Replacing residues in an antibody against FlbD

The target is the bacterial flagellar protein FlbD: MIPVSPLKGRQVFLNADLIEAIESCPDTVLVLANGRRMVIVDSPEVVVHRIGEFRASVLAAVEANVKAAAPRLSLVDGTGE

The starting antibody Fv, numbered sequentially along each chain, is: VH: QVQLQQSGAELVRPGTSVKISCKASGYTFTFNGIGWVKQRPGHGLEWIGDIVPYNGKTNYNEKFKGKATLTADTSSSTAYMQLSSLTSEDSAVYFCATKHDQKLYWGQGTTLTVSS VL: DIQMTQSSSSFSVSLGDRTTITCKASEDLDIFVAWFQQKPGNAPRLLISGTDNLQTGVPSRFSGSGSGKDYTLSITSLQTEDVATYYCQQYYRKHRTFGGGTKLEIK

Predicted structure:
């Protein structure tokens, strides 16, 4: 989920995987997978950055979970588990 | 300071091709789409298409498919429009435009004259 | 493609008067309408996007309204610098289209 600010209404959190395209002239328009178009105040650069930050945070969380398990996996190597 | 600097005026023969450039400065080129507009005297404004430099995605007015080809070079912050198989109907002023920080910026225009 | 029709190609208007320029669309456009000002020899200038969203640096005497298929640009207290051609644009579809333009002149 990333925050976006529609031209009309309050900020919403949008599933980034539903964004098919971002258009920028005369306004930022999100083209959604269901065919809907949303005019937002945020720039395309801001939207792309927020998508990147969200995906990086997911990878960081996955990496932390793997590190928490890694000493156990390493210790099992010599015994076959 | 955001600027779009277009290449200079062109005088060309029918049947040839031309490539018009639009060099951007003062903002992050990669993520902001570049739109292209044609203006002939007496015909008002026509949208040609746009390109997103980040992924090269283009959208074209159907009238200009096969006529115009939009490209972008992120390393030089320059967008290009190639016009092919030129006729007198392609004689016009061509503008590039981009939106940055809630303001629409325009190139100065490139006058193309197609003359036999 | 969505057609945008500006009913008048030109108006003559007195200084200080209110004027409106109309644009009729072939489809419902929701908020996806922009208005441009253009003076001879210059690039167009975006005045309004999203039907009524006034752009930075544009005087408050400009306003936009409309819904469905009918959209207007209003200028209150017309100034000499407002002599220009005005275009509506739809961006409801990826194929943007412009209206034919309306030229304002001073009486």
């Amino acid at each position: 989920m990333i925050p976006v600010s529609p031209l009309k209404g309050r900020q919403v959190f949008l599933n980034a995987d539903l964004i098919e395209a971002i258009e920028s002239c005369p306004d930022t328009v999100l083209v959604l997978a269901n065919g809907r178009r949303m005019v937002i105040v945020d720039s395309p650069e801001v939207v792309v950055h927020r998508i990147g930050e969200f995906r990086a945070s997911v990878l960081a969380a996955v990496e932390a979970n793997v590190k928490a398990a890694a000493p156990r996996l390493s210790l099992v190597d010599g015994t076959g588990e | 300071q955001v600027q779009l600097q277009q290449s200079g005026a062109e005088l060309v023969r029918p049947g040839t091709s031309v490539k018009i450039s639009c060099k951007a400065s003062g903002y992050t080129f990669t993520f902001n789409g570049i739109g292209w507009v044609k203006q002939r005297p007496g015909h008002g404004l026509e949208w040609i298409g746009d390109i997103v430099p980040y992924n090269g995605k283009t959208n074209y007015n159907e009238k200009f498919k096969g006529k115009a080809t939009l490209t972008a070079d992120t390393s030089s912050s320059t967008a290009y429009m190639q016009l092919s198989s030129l006729t007198s109907e392609d004689s016009a002023v061509y503008f590039c435009a981009t939106k940055h920080d809630q303001k629409l910026y325009w190139g100065q225009g490139t006058t193309l004259t197609v003359s036999s | 493609d969505i057609q945008m029709t500006q009913s008048s190609s030109s108006f003559s208007v007195s200084l200080g008067d209110r004027t409106t320029i109309t644009c009729k669309a072939s489809e419902d456009l929701d908020i996806f309408v922009a208005w441009f000002q253009q003076k001879p020899g210059n690039a167009p200038r975006l005045l309004i996007s999203g039907t009524d969203n006034l752009q930075t640096g544009v005087p408050s005497r400009f306003s936009g309204s409309g819904s469905g298929k009918d959209y207007t640009l209003s200028i209150t207290s017309l100034q000499t610098e407002d002599v220009a051609t005005y275009y509506c644009q739809q961006y409801y579809r990826k194929h943007r289209t412009f209206g034919g333009g309306t030229k304002l002149e001073i009486k």

All structures and binding effects here are computed predictions, and nothing is measured experimentally.

The first trial is heavy-chain G33S, in CDR-H1, where the glycine backbone hydrogen-bonds to target S24. By the score, the variant is inferior to the starting design, which remains the incumbent, or best design so far. Serine keeps the backbone bond but adds no contact, and heavy-chain L104 loses its packing against target C25. Even a small side chain may shift how this target loop sits.

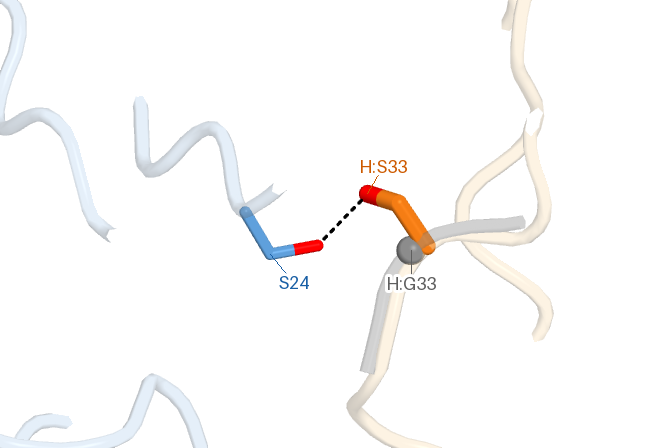
Heavy-chain G33S beside target S24, with the old side chain gray, the new one orange and target residues blue, as in all the close-ups. The close-ups each come from a single predicted structure, whose polar contacts are dashed; some don't hold up in repeat predictions, and the text doesn't count them.

Heavy-chain K99G removes a CDR-H3 lysine that forms a salt bridge with target D27, rests against P26 and hydrogen-bonds to the P26 backbone. The result is expected to be a much weaker binder, with no reliably predicted arrangement on the target. Glycine supplies neither the charge nor the reach of lysine, and it may also loosen the CDR.

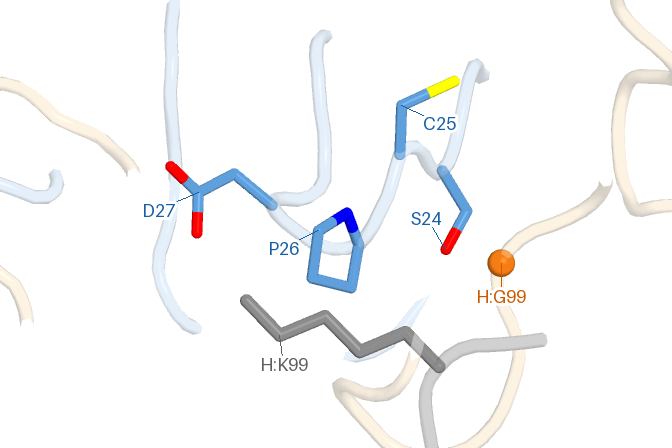
Heavy-chain K99G with target S24, C25, P26 and D27.

Next comes light-chain R96L, in CDR-L3. The arginine pairs with target E23 and hydrogen-bonds to the backbone of C25, although it also lies near the like charge of target R37. Leucine is far inferior by the score, and the complex cannot be modelled with confidence. Any relief from repulsion is apparently outweighed by giving up the salt bridge and hydrogen bond.

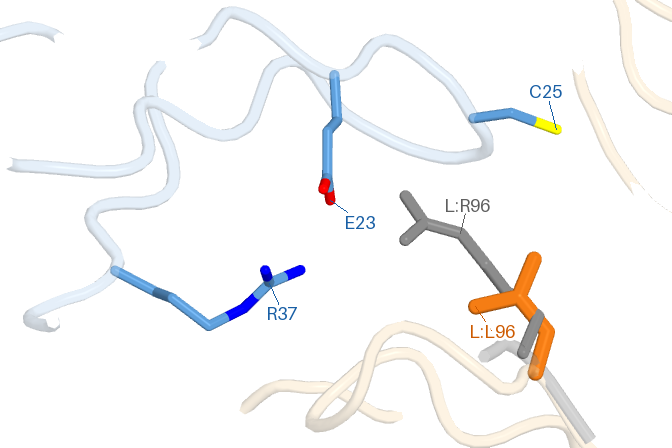
Light-chain R96L with target E23, C25 and R37.

Heavy-chain G33T returns to the glycine whose backbone bonds to target S24. A weaker binder is expected, so the incumbent stands. Threonine presses against S24 and heavy-chain K99 gains packing with target D27, but the backbone bond disappears. The branched side chain may prevent the close approach that this bond needs.

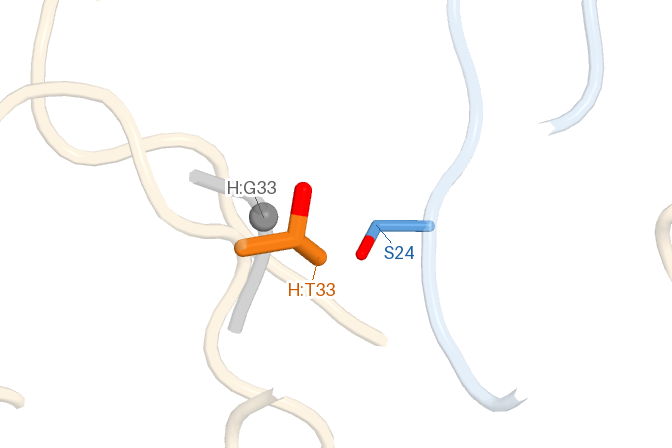
Heavy-chain G33T beside target S24.

Light-chain S49N alters a framework serine that hydrogen-bonds to target D27. This variant is superior by the score and becomes the incumbent. Asparagine keeps the bond and also packs against D27, suggesting that the larger polar group fills the space better. Other contacts shift too: heavy-chain F31 reaches target P44, heavy-chain Q102 reaches V41 and light-chain Q89 reaches P26. Meanwhile light-chain A34 and L46 lose their packing with P26, and heavy-chain L104 with C25, so the gain may reflect a wider resettling.

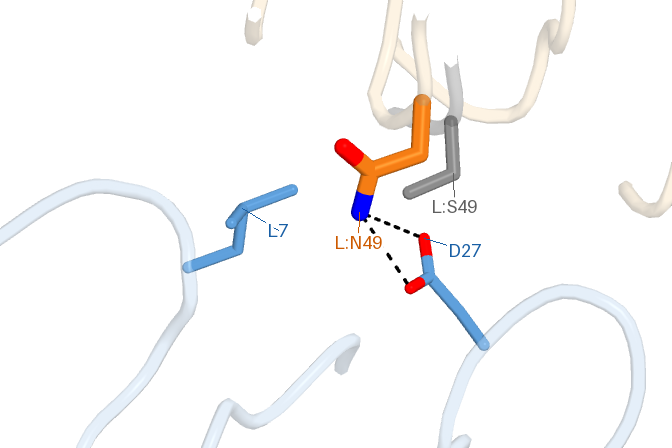
Light-chain S49N with target L7 and D27.

In heavy-chain F31L, the residue replaced is a CDR-H1 phenylalanine lying against P44, E45 and V48 of a target helix. The score rates the variant far inferior. Leucine still meets E45 and V48 but misses P44, and nearby heavy-chain T28 loses both a hydrogen bond and packing with E45. Hydrophobicity alone seems insufficient here, as the broad ring probably seats the whole CDR against the helix.

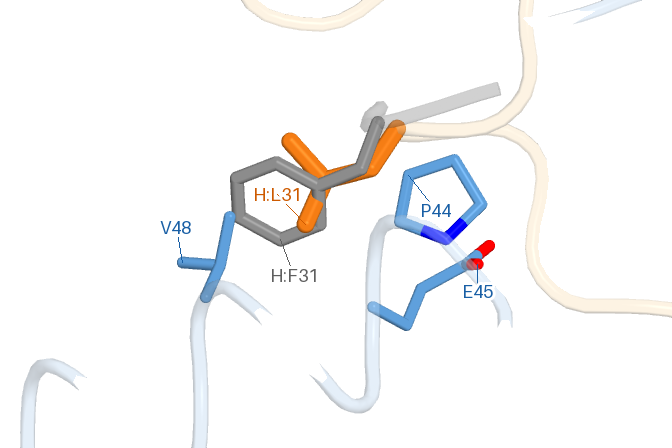
Heavy-chain F31L with target P44, E45 and V48.

Light-chain H95T changes a CDR-L3 histidine that has no consistent contact with the target. The variant is expected to be a stronger binder and takes over as the incumbent, carrying light-chain S49N with it. Threonine makes no consistent contact either, so the contacts do not explain the gain. An effect on the shape of CDR-L3 is one possibility.

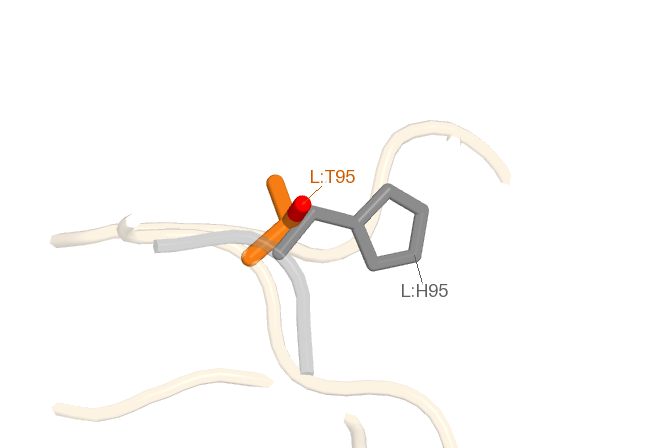
Light-chain H95T, with no target residue close enough to be drawn.

The next trial combines heavy-chain G33R + G35F with light-chain Y92F. Heavy-chain G33 and light-chain Y92 make backbone hydrogen bonds to target S24 and R37 respectively, while heavy-chain G35 only grazes C25. The combination is far inferior by the score and yields no trustworthy model of the complex. Two bulky side chains in place of glycines could crowd the target loop or the antibody itself, but no single replacement can be blamed.

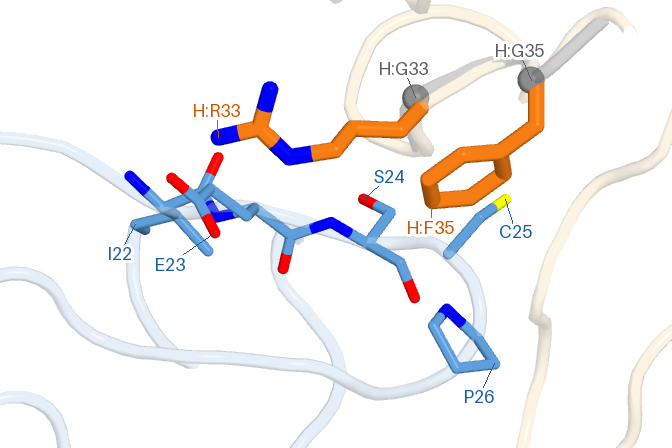
Heavy-chain G33R + G35F, laid onto the incumbent's pose, with target I22, E23, S24, C25 and P26.

Heavy-chain F31R + A97M is tried with light-chain F32D. Heavy-chain F31 covers target P44, E45 and V48, heavy-chain A97 lies at the edge of C25, and light-chain F32, in CDR-L1, covers the strand residues V29, R37 and V39. A much weaker binder is expected, and its placement is uncertain. Both rings give way to charged groups, which probably suit these partly hydrophobic surfaces poorly despite the opposite charges nearby. The individual effects are not separated.

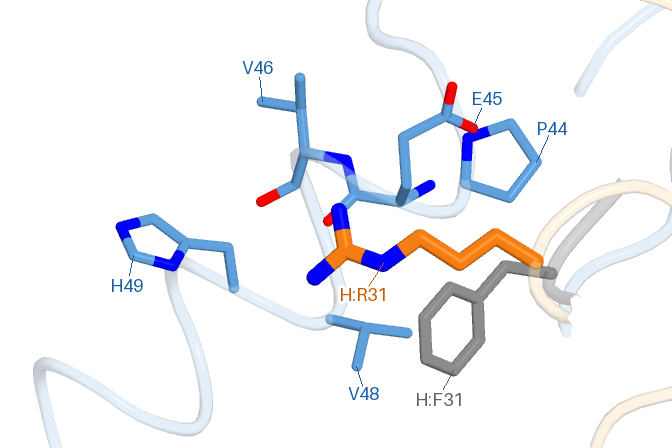
Heavy-chain F31R, laid onto the incumbent's pose, with target P44, E45, V46, V48 and H49.

Light-chain Y91M replaces a CDR-L3 tyrosine that packs against target P26, D27 and V29, hydrogen-bonds to D27 and bonds through its own backbone to R37. By the score, methionine is far inferior, and no dependable binding geometry emerges. It is large and hydrophobic but has neither a flat ring nor a hydroxyl, a pairing that likely suits this mix of nonpolar and acidic neighbours.

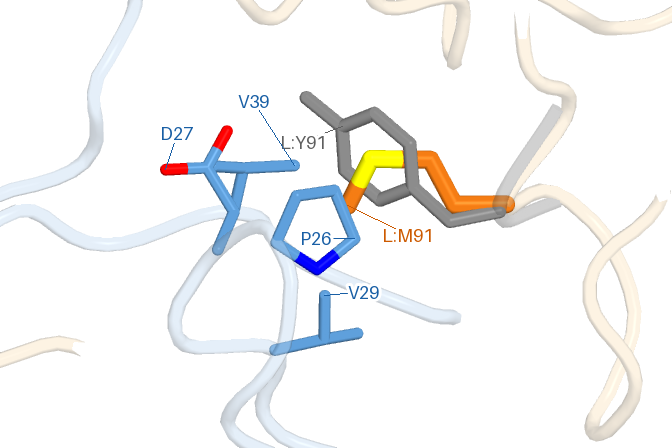
Light-chain Y91M, laid onto the incumbent's pose, with target P26, D27, V29 and V39.

Light-chain A34V + Y91A + Y92S changes that tyrosine again, along with an alanine that rests against target P26 in the current incumbent and the tyrosine whose backbone bonds to target R37. This design is expected to be a far weaker binder, and the prediction does not settle on a complex. Losing light-chain Y91 could be enough, given the methionine result, though the other replacements may contribute.

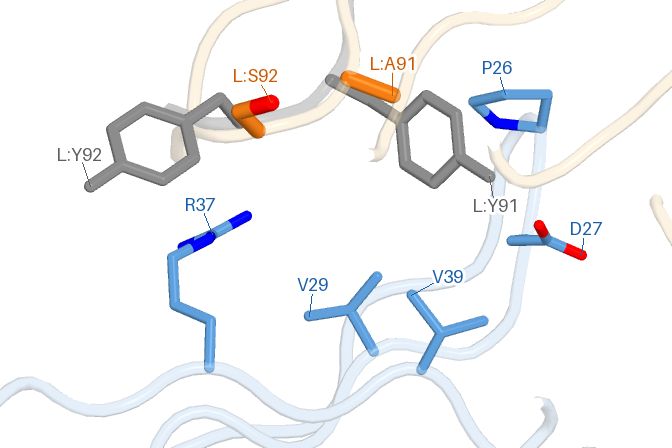
Light-chain Y91A + Y92S, laid onto the incumbent's pose, with target P26, D27, V29, R37 and V39.

Heavy-chain G33L + H100P + L104I involves the glycine bonded to target S24 and two CDR-H3 residues with only marginal contacts, H100 with target E45 and L104 with target C25 and P26. The variant is far inferior by the score, and its position on the target is unresolved. Leucine may be too large beside S24, or proline may distort CDR-H3, but the trial cannot distinguish these causes.

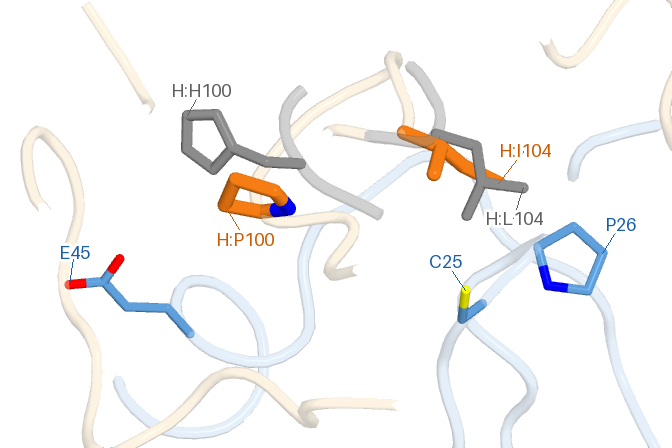
Heavy-chain L104I + H100P with target C25, P26 and E45.

Heavy-chain G33S now returns, together with light-chain R93N + R96K. The glycine bonds to target S24, light-chain R93 just brushes target R37, and light-chain R96 engages target E23 and the C25 backbone. The combination is expected to be a stronger binder, and all three replacements pass into the new incumbent.

Heavy-chain S33 keeps the backbone bond, adds a hydrogen bond to the backbone of target S24 and packs against that residue. Light-chain K96 preserves the arginine's salt bridge and hydrogen bond and adds packing with target P26, though it remains near R37. Light-chain N93 has little contact but removes a positive charge from that area. Heavy-chain W47 now meets target C25 and P26, and heavy-chain N59 bonds to E23. In exchange, heavy-chain K99 loses its bond to the P26 backbone, and packing is lost between heavy-chain Q102 and target V41 and between light-chain Q89 and P26. No replacement can take sole credit. Since the serine was inferior alone in the starting design, its value may depend on its surroundings.

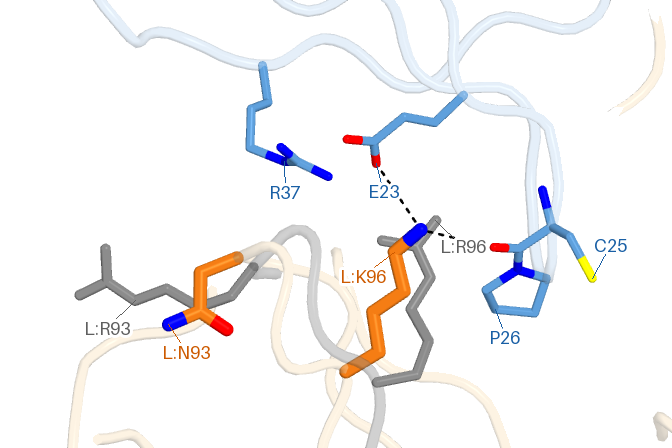
Light-chain R96K + R93N with target E23, C25, P26 and R37.

Heavy-chain L104M is then combined with light-chain Q89V + Y91K. At this stage heavy-chain L104 packs against target P26, light-chain Q89 only skirts it, and light-chain Y91 meets P26, D27 and V29 while bonding to D27. The score finds the variant far inferior, and no convincing complex is predicted. Lysine could in principle pair with D27, but losing the ring is again a plausible cause, although it is not isolated here.

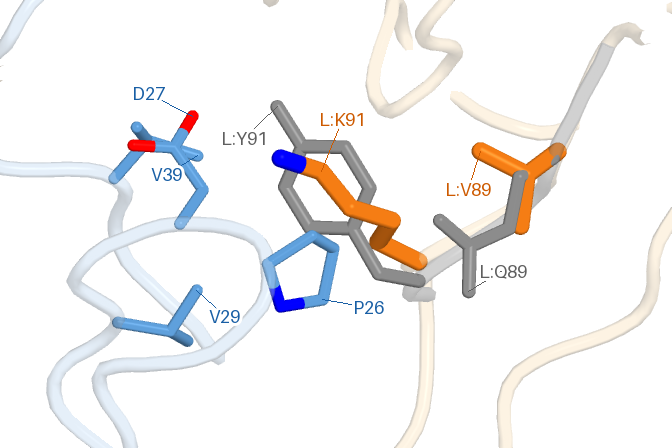
Light-chain Y91K + Q89V, laid onto the incumbent's pose, with target P26, D27, V29 and V39.

Heavy-chain T28N changes a CDR-H1 threonine that leans on target E45. The variant is about level with the incumbent by the score and is not carried forward. Asparagine makes only faint contact with E45, suggesting that the threonine's packing contributes little.

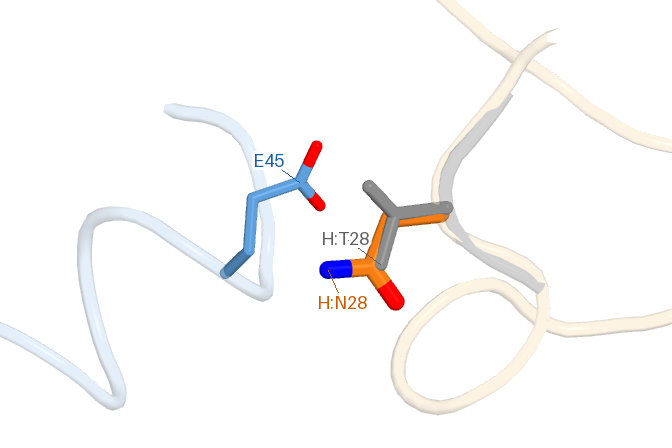
Heavy-chain T28N beside target E45.

Light-chain N93Y replaces the asparagine on the fringe of target R37. It is expected to give a weaker binder, leaving the incumbent in place. Tyrosine gains no firmer hold on R37, while heavy-chain W47 loses its packing with target P26. The added bulk may disturb the fit indirectly.

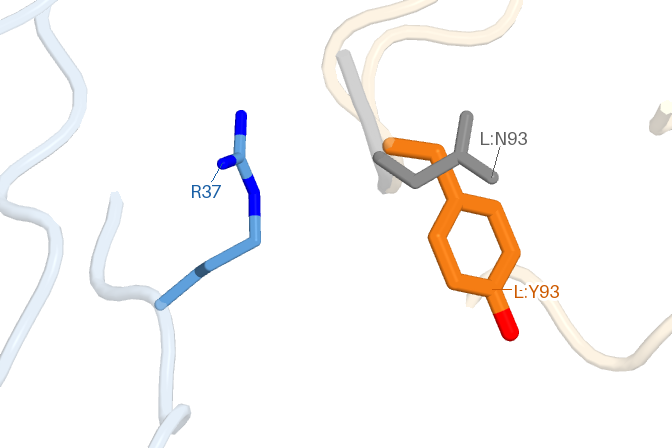
Light-chain N93Y beside target R37.

Light-chain Y91E puts an acid in place of the tyrosine that covers target P26, D27 and V29 and bonds to D27. This variant is far inferior by the score and cannot be placed reliably on the target. As with every replacement tried here, the ring and its hydroxyl are gone, and glutamate would probably also repel D27.

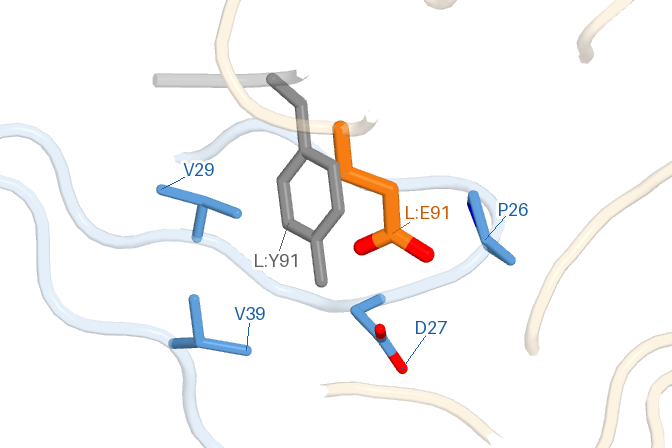
Light-chain Y91E, laid onto the incumbent's pose, with target P26, D27, V29 and V39.

The best design overall carries heavy-chain G33S and light-chain S49N + R93N + H95T + R96K. It is expected to be a much stronger binder than the starting design, although its interface is modelled with only moderate confidence.

Its sequence is: VH: QVQLQQSGAELVRPGTSVKISCKASGYTFTFNSIGWVKQRPGHGLEWIGDIVPYNGKTNYNEKFKGKATLTADTSSSTAYMQLSSLTSEDSAVYFCATKHDQKLYWGQGTTLTVSS VL: DIQMTQSSSSFSVSLGDRTTITCKASEDLDIFVAWFQQKPGNAPRLLINGTDNLQTGVPSRFSGSGSGKDYTLSITSLQTEDVATYYCQQYYNKTKTFGGGTKLEIK

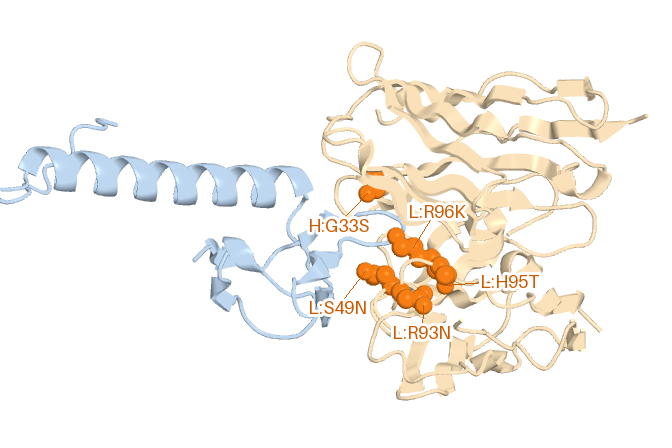
The whole final complex, with the target pale blue, the antibody pale orange and the side chains that differ from the start as orange spheres.

For this target, the predictions favor a binder that surrounds the stretch from E23 to D27. They favor positive side chains at heavy-chain 99 and light-chain 96 to meet target D27 and E23, and asparagine over serine at light-chain 49 beside D27. Aromatic rings cover the neighbouring surfaces: tyrosine at light-chain 91 against target P26, D27 and V29, phenylalanine at heavy-chain 31 against the helix and, less directly tested, phenylalanine at light-chain 32 against the strands. Heavy-chain 33 appears to need a very small residue that keeps the backbone bond to target S24, with serine favored only alongside other changes. At the margins, the predictions prefer asparagine to tyrosine at light-chain 93 and threonine to histidine at light-chain 95. They argue against removing either salt bridge, trading the rings for aliphatic or charged side chains, and adding bulk beside target S24.